Nanobody substitutions against the PTS system EIIB component

The target is the EIIB component of a PTS system: MKKILLCCAAGMSTSMVVQRMEKAAKEKNIAVEIDAVGLEEFSEQISGCDCCLLGPQIKYKLADFAPLAGKLNKPIAVINMMDYGMMNGEKILAEAISMIENARIAQ

The starting nanobody, numbered sequentially along its chain, is: EVQLVESGGGLVQPGGSLTLSCAASGFTSPINMMAWYRQAPGKKRELVAFILRGGFPNYMDSVKGRFTISRDNAKNSVYLQMNSLRAEDTAVYYCAALGADQDELSWGQGTLVTVSS

Co-folded model of the target and the binder:
């Protein structure tokens, strides 16, 4: 089971991106759990996840989140703005999976 | 006891390149995160780039595509390749690191980069 934390500003776009990612995971037989949370939940939730994706609207938080993600050795990246806007769940999922797999090899 | 020692700063013309290096010593646990911050005159210290023990570089937008962070875990060292330098890149650059058992970043003394024609 791969656990992905998606930290975004709240909104309908976030729900659709998660749906598209879950659909892509099902089509590829990848067991994933995707938790979409707001900014205030990042600190509590990241320790239970394998990676974190930041919505592009909150990319300014990357500097603030970096020390905690770094301390826990959890990969973190900002979702590409075009991929998020187009709700390209397959590509967003593929990046998250790549981060998780590469982190597990590096451990 | 923890030490971070930067080197490689200097004066360079716009469009030029520099490589910054930082060697870490005295850590008692794996160094999960290594980073470069910078502080320009009259501004707050800001994150430039960071990299985790397994890789996964991250860049602030102001440097993305021009700077490359890398690390050598065997040497506990981190590097910043700075290309296409601009006047606004002028700052004191600080190496920072966070060990697995630490709650706060450890900091180097800084190295000055001046970009001027």
């Amino acid at each position: 089971m791969k656990k992905i934390l998606l930290c975004c500003a709240a909104g309908m776009s976030t729900s659709m991106v998660v749906q598209r990612m879950e659909k892509a995971a099902k089509e590829k037989n990848i067991a994933v759990e995707i938790d979409a949370v707001g900014l205030e939940e990042f600190s509590e939730q990241i320790s239970g996840c394998d990676c974190c994706l930041l919505g592009p609207q909150i990319k300014y938080k990357l500097a603030d989140f970096a020390p905690l993600a770094g301390k826990l050795n959890k990969p973190i990246a900002v979702i590409n703005m075009m991929d998020y806007g187009m709700m390209n769940g397959e590509k967003i999922l593929a990046e998250a999976i790549s981060m998780i797999e590469n982190a597990r090899i590096a451990q | 006891e923890v030490q971070l020692v930067e080197s490689g700063g200097g004066l360079v013309q716009p469009g030029g390149s520099l490589t910054l290096s930082c060697a870490a010593s005295g850590f008692t646990s794996p160094i999960n995160m290594m980073a470069w911050y910078r502080q320009a005159p009259g501004k707050k210290r800001e994150l430039v780039a960071f990299i985790l023990r397994g890789g996964f570089p991250n860049y602030m937008d102001s440097v993305k595509g021009r700077f490359t962070i890398s690390r050598d875990n065997a040497k506990n060292s981190v590097y910043l390749q700075m290309n296409s330098l601009r006047a606004e890149d002028t700052a004191v650059y600080y190496c920072a690191a966070l060990g697995a058992d630490q709650d706060e970043l450890s900091w180097g003394q800084g190295t000055l980069v001046t970009v001027s024609s």

All structures here are computer models, and the effects on binding are predictions that no experiment has checked.

What does arginine in place of the binder's Gly54 do to CDR2? It is computed to be strongly unfavorable. Glycine only grazes the target's Ala106, and with arginine the nanobody has no reliable placement. There may be too little room for a long, charged side chain.

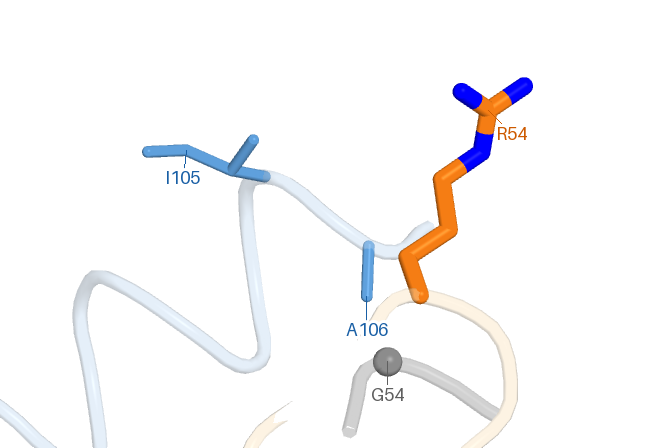
Arginine in place of Gly54 near target Ile105 and Ala106, with the old residue gray, the new one orange and the target blue. These views use one predicted model apiece and draw its polar contacts as dashes; the text follows the consensus of the predictions, so the two can differ.

How does tyrosine fare in place of Asn32, in CDR1? The computed effect is very unfavorable. Asparagine hydrogen-bonds to the backbone of target Lys71 and rests against Asn73. The variant yields no dependable complex, perhaps because a bulky ring cannot reproduce that short polar link.

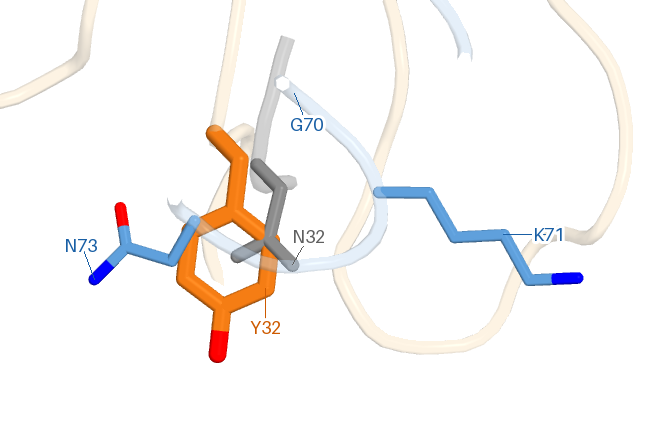
Tyrosine in place of Asn32, beside target Gly70, Lys71 and Asn73.

What follows from threonine in place of Asn58, in CDR2? This substitution is computed to be strongly favorable, and the variant becomes the reference, the design that subsequent rounds build on and are compared with. Asparagine touches target Leu62 and hydrogen-bonds to the Ile76 backbone, whereas threonine only brushes both. Elsewhere, binder Asn32, Met33 and Leu52 gain contacts with target Lys71, Pro67 and Asn73, respectively, while binder Phe50 loses Leu62. The benefit may come from this wider resettling.

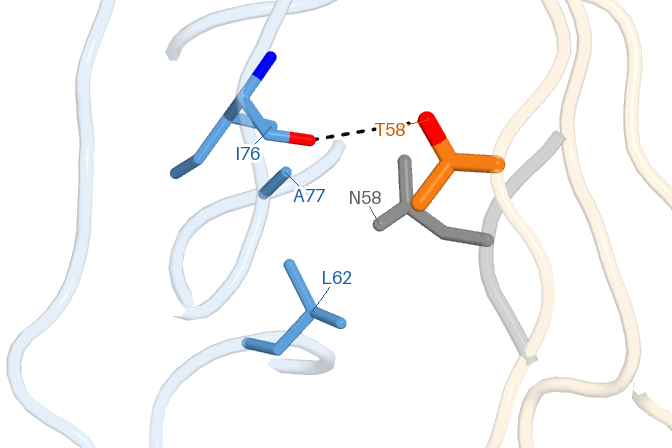
Threonine in place of Asn58, with target Leu62, Ile76 and Ala77.

What about leucine in place of Arg53, in CDR2? It is computed to be unfavorable. The hydrogen bond to target Asn73 survives, since it uses the binder's backbone, but binder Phe56 loses touch with target Ala103. That indirect loss may account for the cost.

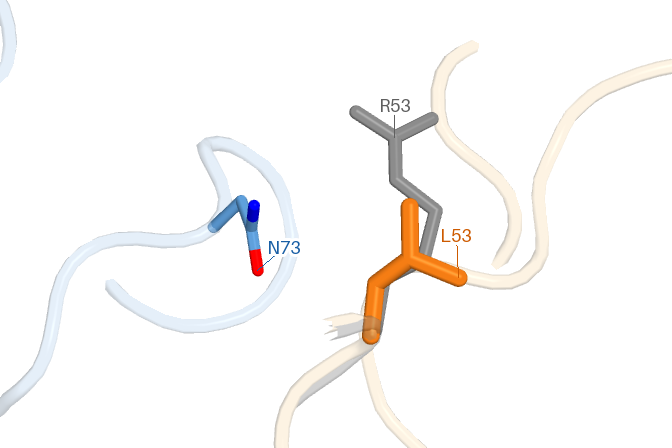
Leucine in place of Arg53, next to target Asn73.

What happens with isoleucine in place of both Gly54 in CDR2 and Leu105 in CDR3? The pair is computed to be highly unfavorable. The new side chains meet target Ala103 and Pro67, respectively, yet binder Arg53 loses its hydrogen bond to target Asn73, and binder Phe56 parts from target Asn102 and Ala103. Bulk at position 54 may displace the loop, although this round cannot separate the two substitutions.

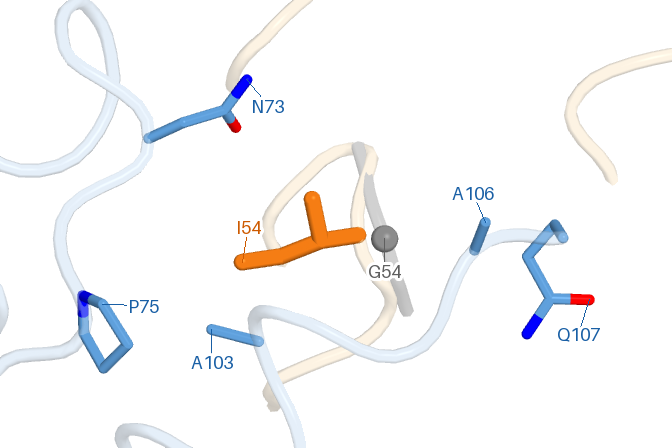
Isoleucine in place of Gly54, among target Asn73, Pro75, Ala103 and Ala106.

How does CDR2 respond to arginine in place of Leu52? The result is computed to be strongly unfavorable. Leucine lies along the target's loop at Asn73, Lys74 and Pro75, while the variant cannot be placed with confidence. A long, charged side chain probably fits poorly there, particularly beside a lysine.

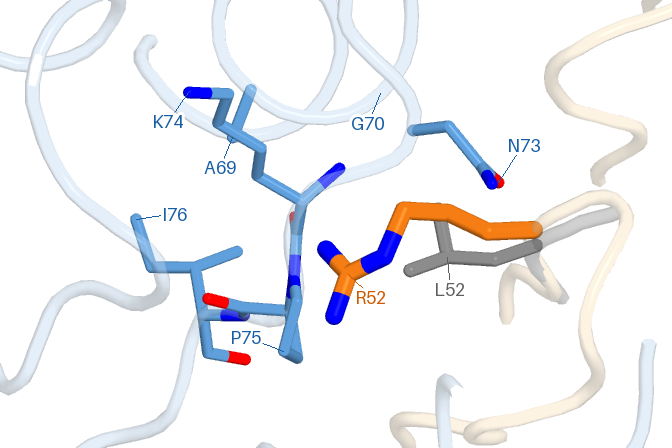
Arginine in place of Leu52, overlaid on the earlier design's pose near target Asn73, Lys74 and Pro75.

What does threonine do in place of the binder's Asn32? It is computed to be very unfavorable, leaving no trustworthy model of the complex. Since both a large ring and a small polar group fare badly here, the bond to the target's Lys71 backbone may depend on the particular reach of asparagine's amide.

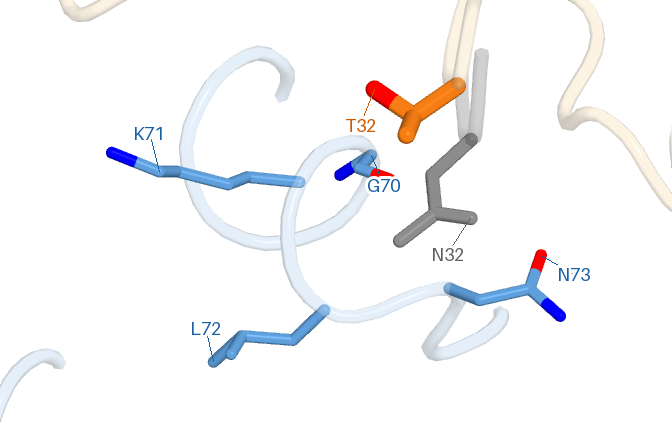
Threonine in place of Asn32, alongside target Gly70 through Asn73.

What comes of glutamate in place of Phe50, in CDR2? A strongly unfavorable effect is computed. The ring sits against target Ala66 and Ile76, and without it the binding arrangement is uncertain. Burying a charge against these nonpolar residues would likely be costly.

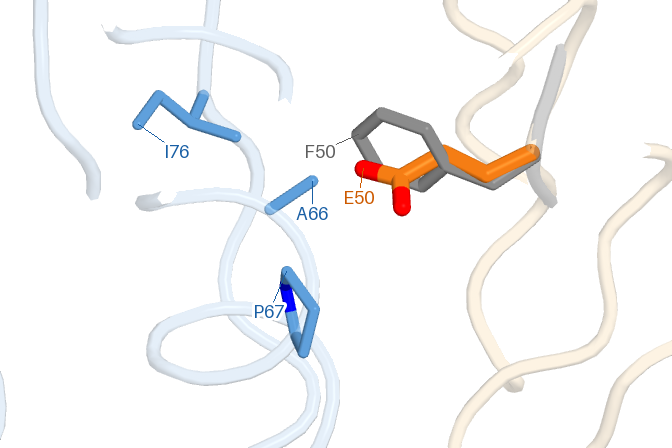
Glutamate in place of Phe50, overlaid on the earlier design's pose with target Ala66, Pro67 and Ile76.

And threonine in place of the binder's Leu52? This is computed to be highly unfavorable, with no convincing placement on the target. Threonine is shorter and more polar than leucine. Together with the arginine result, this suggests that the target's Asn73 to Pro75 stretch prefers a medium-sized nonpolar partner.

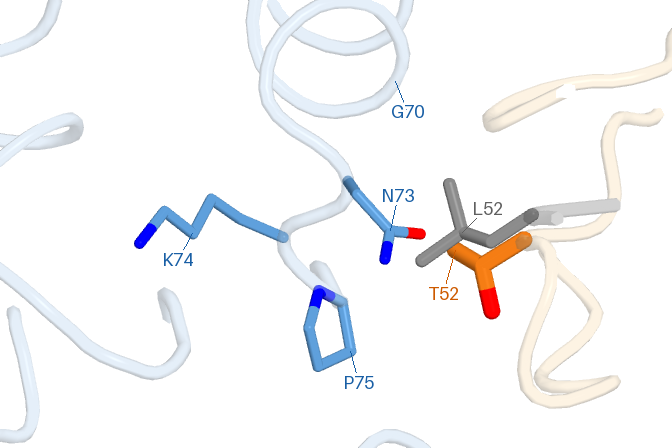
Threonine in place of Leu52, facing target Gly70, Asn73, Lys74 and Pro75.

What is the effect of alanine in place of Pro57, in CDR2? It is computed to be favorable and joins Thr58 in the reference. Neither residue keeps steady contact with the target. However, neighboring Phe56 gains contact with target Ile76 and a backbone-to-backbone hydrogen bond with Asn102, while binder Arg53 reaches target Ile105. Removing proline's backbone constraint plausibly lets the loop settle closer.

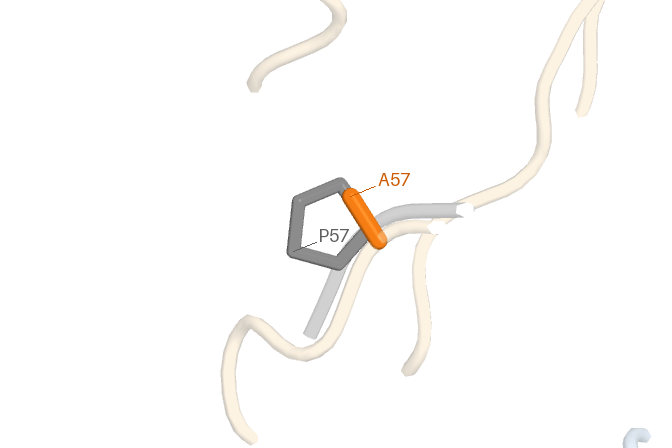
Alanine in place of Pro57, with no target residue near enough to draw.

How does isoleucine perform in place of the binder's Phe50? The substitution is computed to be strongly unfavorable. Isoleucine keeps target Ala66 but trades Ile76 for Pro67. Despite some gains elsewhere, binder Met33, Leu47 and Arg53 lose target Ala66, Ala63 and Ile105, respectively. Nonpolar character alone seems insufficient without the ring's reach and shape.

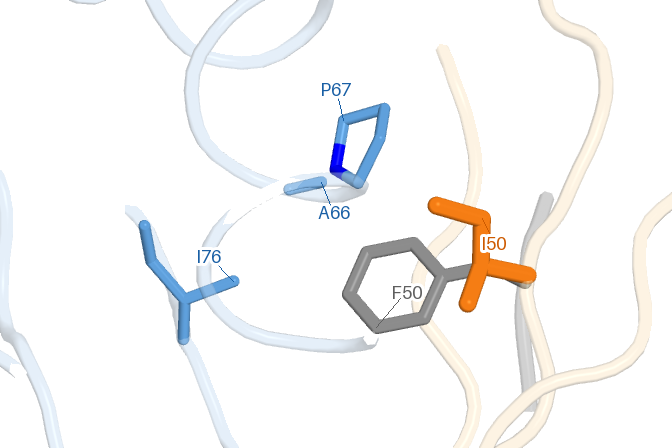
Isoleucine in place of Phe50, near target Ala66, Pro67 and Ile76.

What results from methionine in place of Phe56 in CDR2, together with glutamine in place of Gly99 in CDR3? The combination is computed to be very unfavorable and gives no reliable complex. Phenylalanine spans target Pro75, Ile76, Met99, Asn102 and Ala103, while glycine just skims target Lys71. Losing the ring, crowding CDR3 or both could be responsible.

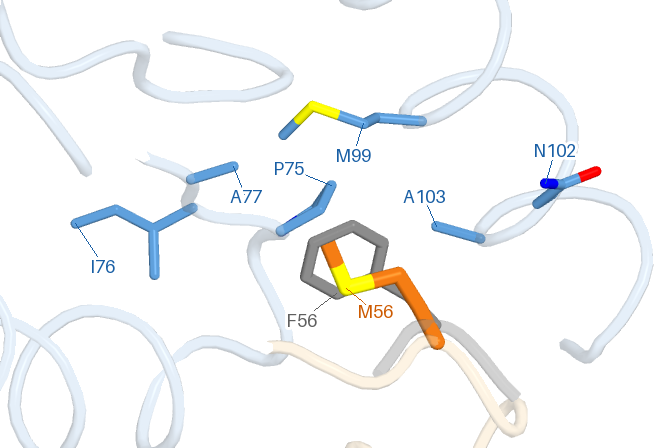
Methionine in place of Phe56, among target Pro75, Ile76, Met99, Asn102 and Ala103.

What about tyrosine in place of Met33 in CDR1, with asparagine back in place of Thr58? Together they are computed to be favorable, and both enter the reference. Tyrosine covers the same target helix residues as methionine: Ala66, Pro67 and Gly70. By this round Thr58 touches target Leu62 and hydrogen-bonds to the Ile76 backbone, and asparagine keeps only the bond. Binder Leu52 gains target Gly70, while binder Arg53 and Met60 lose their links to Asn73 and Leu62. A flat ring may suit the helix's small side chains, but neither substitution can be credited alone.

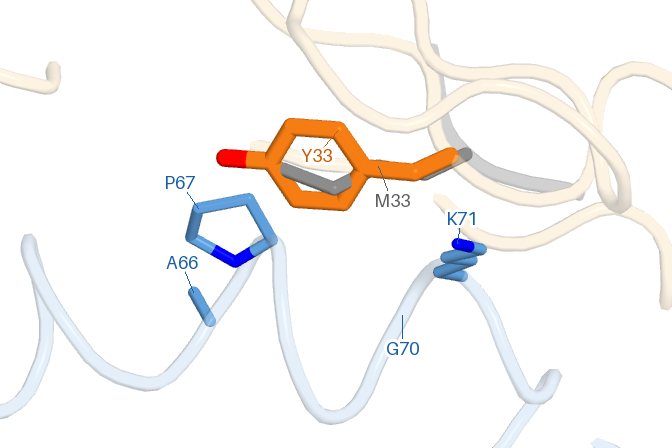
Tyrosine in place of Met33, against target Ala66, Pro67, Gly70 and Lys71.

How does the binder fare with phenylalanine in place of Tyr33 and tyrosine in place of Asn58? The pair is computed to be about neutral, so the reference stands. Phenylalanine retains the helix contacts. Tyr58 lies against target Leu62 and Ala77 and bonds to the backbone of Val78 instead of Ile76. Both changes may be tolerated, or their effects may cancel.

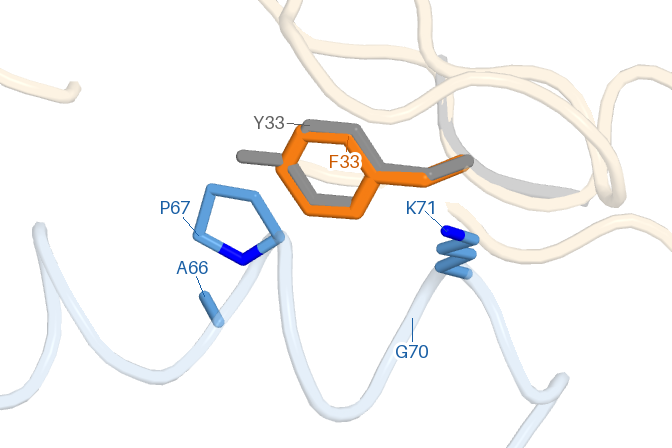
Phenylalanine in place of Tyr33, with target Ala66, Pro67, Gly70 and Lys71.

What does aspartate do in place of Gln102, in CDR3? Its computed effect is essentially neutral, and it is not kept. Both residues hydrogen-bond to target Lys71 through their own backbone, which may explain why the side chain matters little.

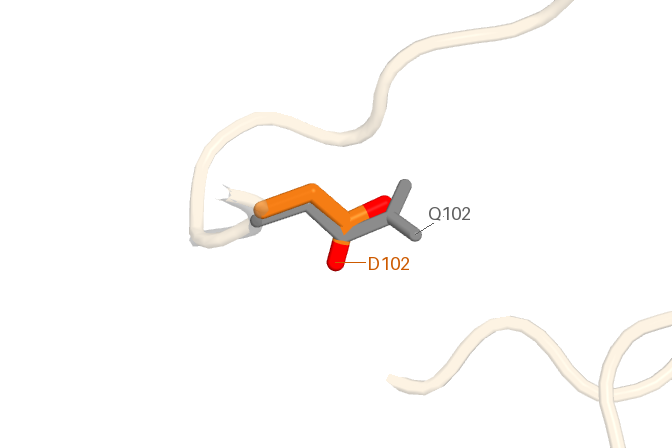
Aspartate in place of Gln102, with no target residue close enough to show.

What happens with valine in place of the binder's Phe56? It is computed to be strongly unfavorable. Valine still touches target Asn102 and Ala103 but loses Pro75, Ile76, Met99 and the backbone hydrogen bond to Asn102. It appears too short to bridge this largely nonpolar patch.

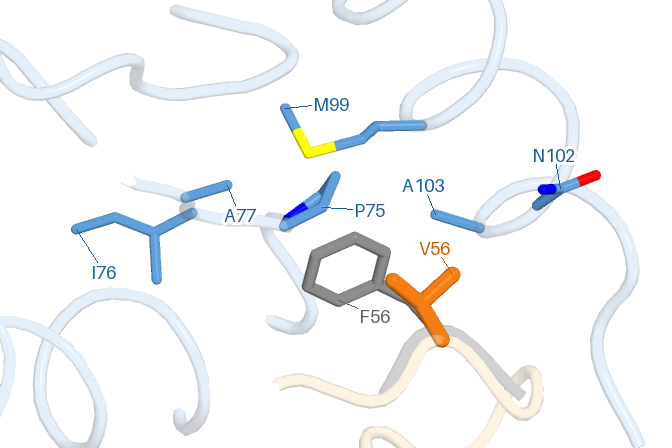
Valine in place of Phe56, near target Pro75, Ile76, Met99, Asn102 and Ala103.

The best design carries tyrosine in place of Met33 and alanine in place of Pro57, with Asn58 restored, and is computed to be far more favorable than the start: EVQLVESGGGLVQPGGSLTLSCAASGFTSPINYMAWYRQAPGKKRELVAFILRGGFANYMDSVKGRFTISRDNAKNSVYLQMNSLRAEDTAVYYCAALGADQDELSWGQGTLVTVSS

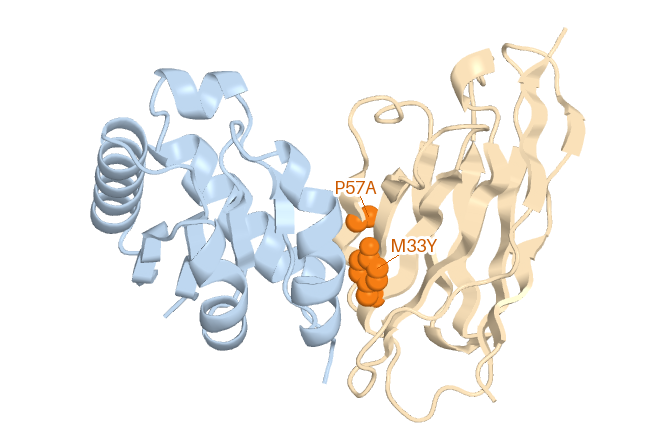
The final complex, with the target pale blue, the binder pale orange and the side chains that differ from the start as orange spheres.

For this target, the predictions favor a largely nonpolar CDR2 surface: Phe50 against target Ala66 and Ile76, Leu52 along the target's Asn73 to Pro75 loop, and Phe56 bridging target Pro75 and Ile76 to the helix bearing Met99. Alanine is preferred to proline at binder position 57. In CDR1, they favor Asn32 bonded to the target's Lys71 backbone and accommodate an aromatic ring at position 33. Binder position 58 can bond to the target's strand backbone, with a preferred residue that may depend on its surroundings. Binder Asp61 and Asp103 form modeled salt bridges with target Lys59 and Lys71, though neither is varied.

The predictions argue against bulk at binder position 54, leucine at 53, tyrosine or threonine at 32, charged or polar replacements at 50 and 52, and trading the rings at 50 and 56 for smaller branched side chains.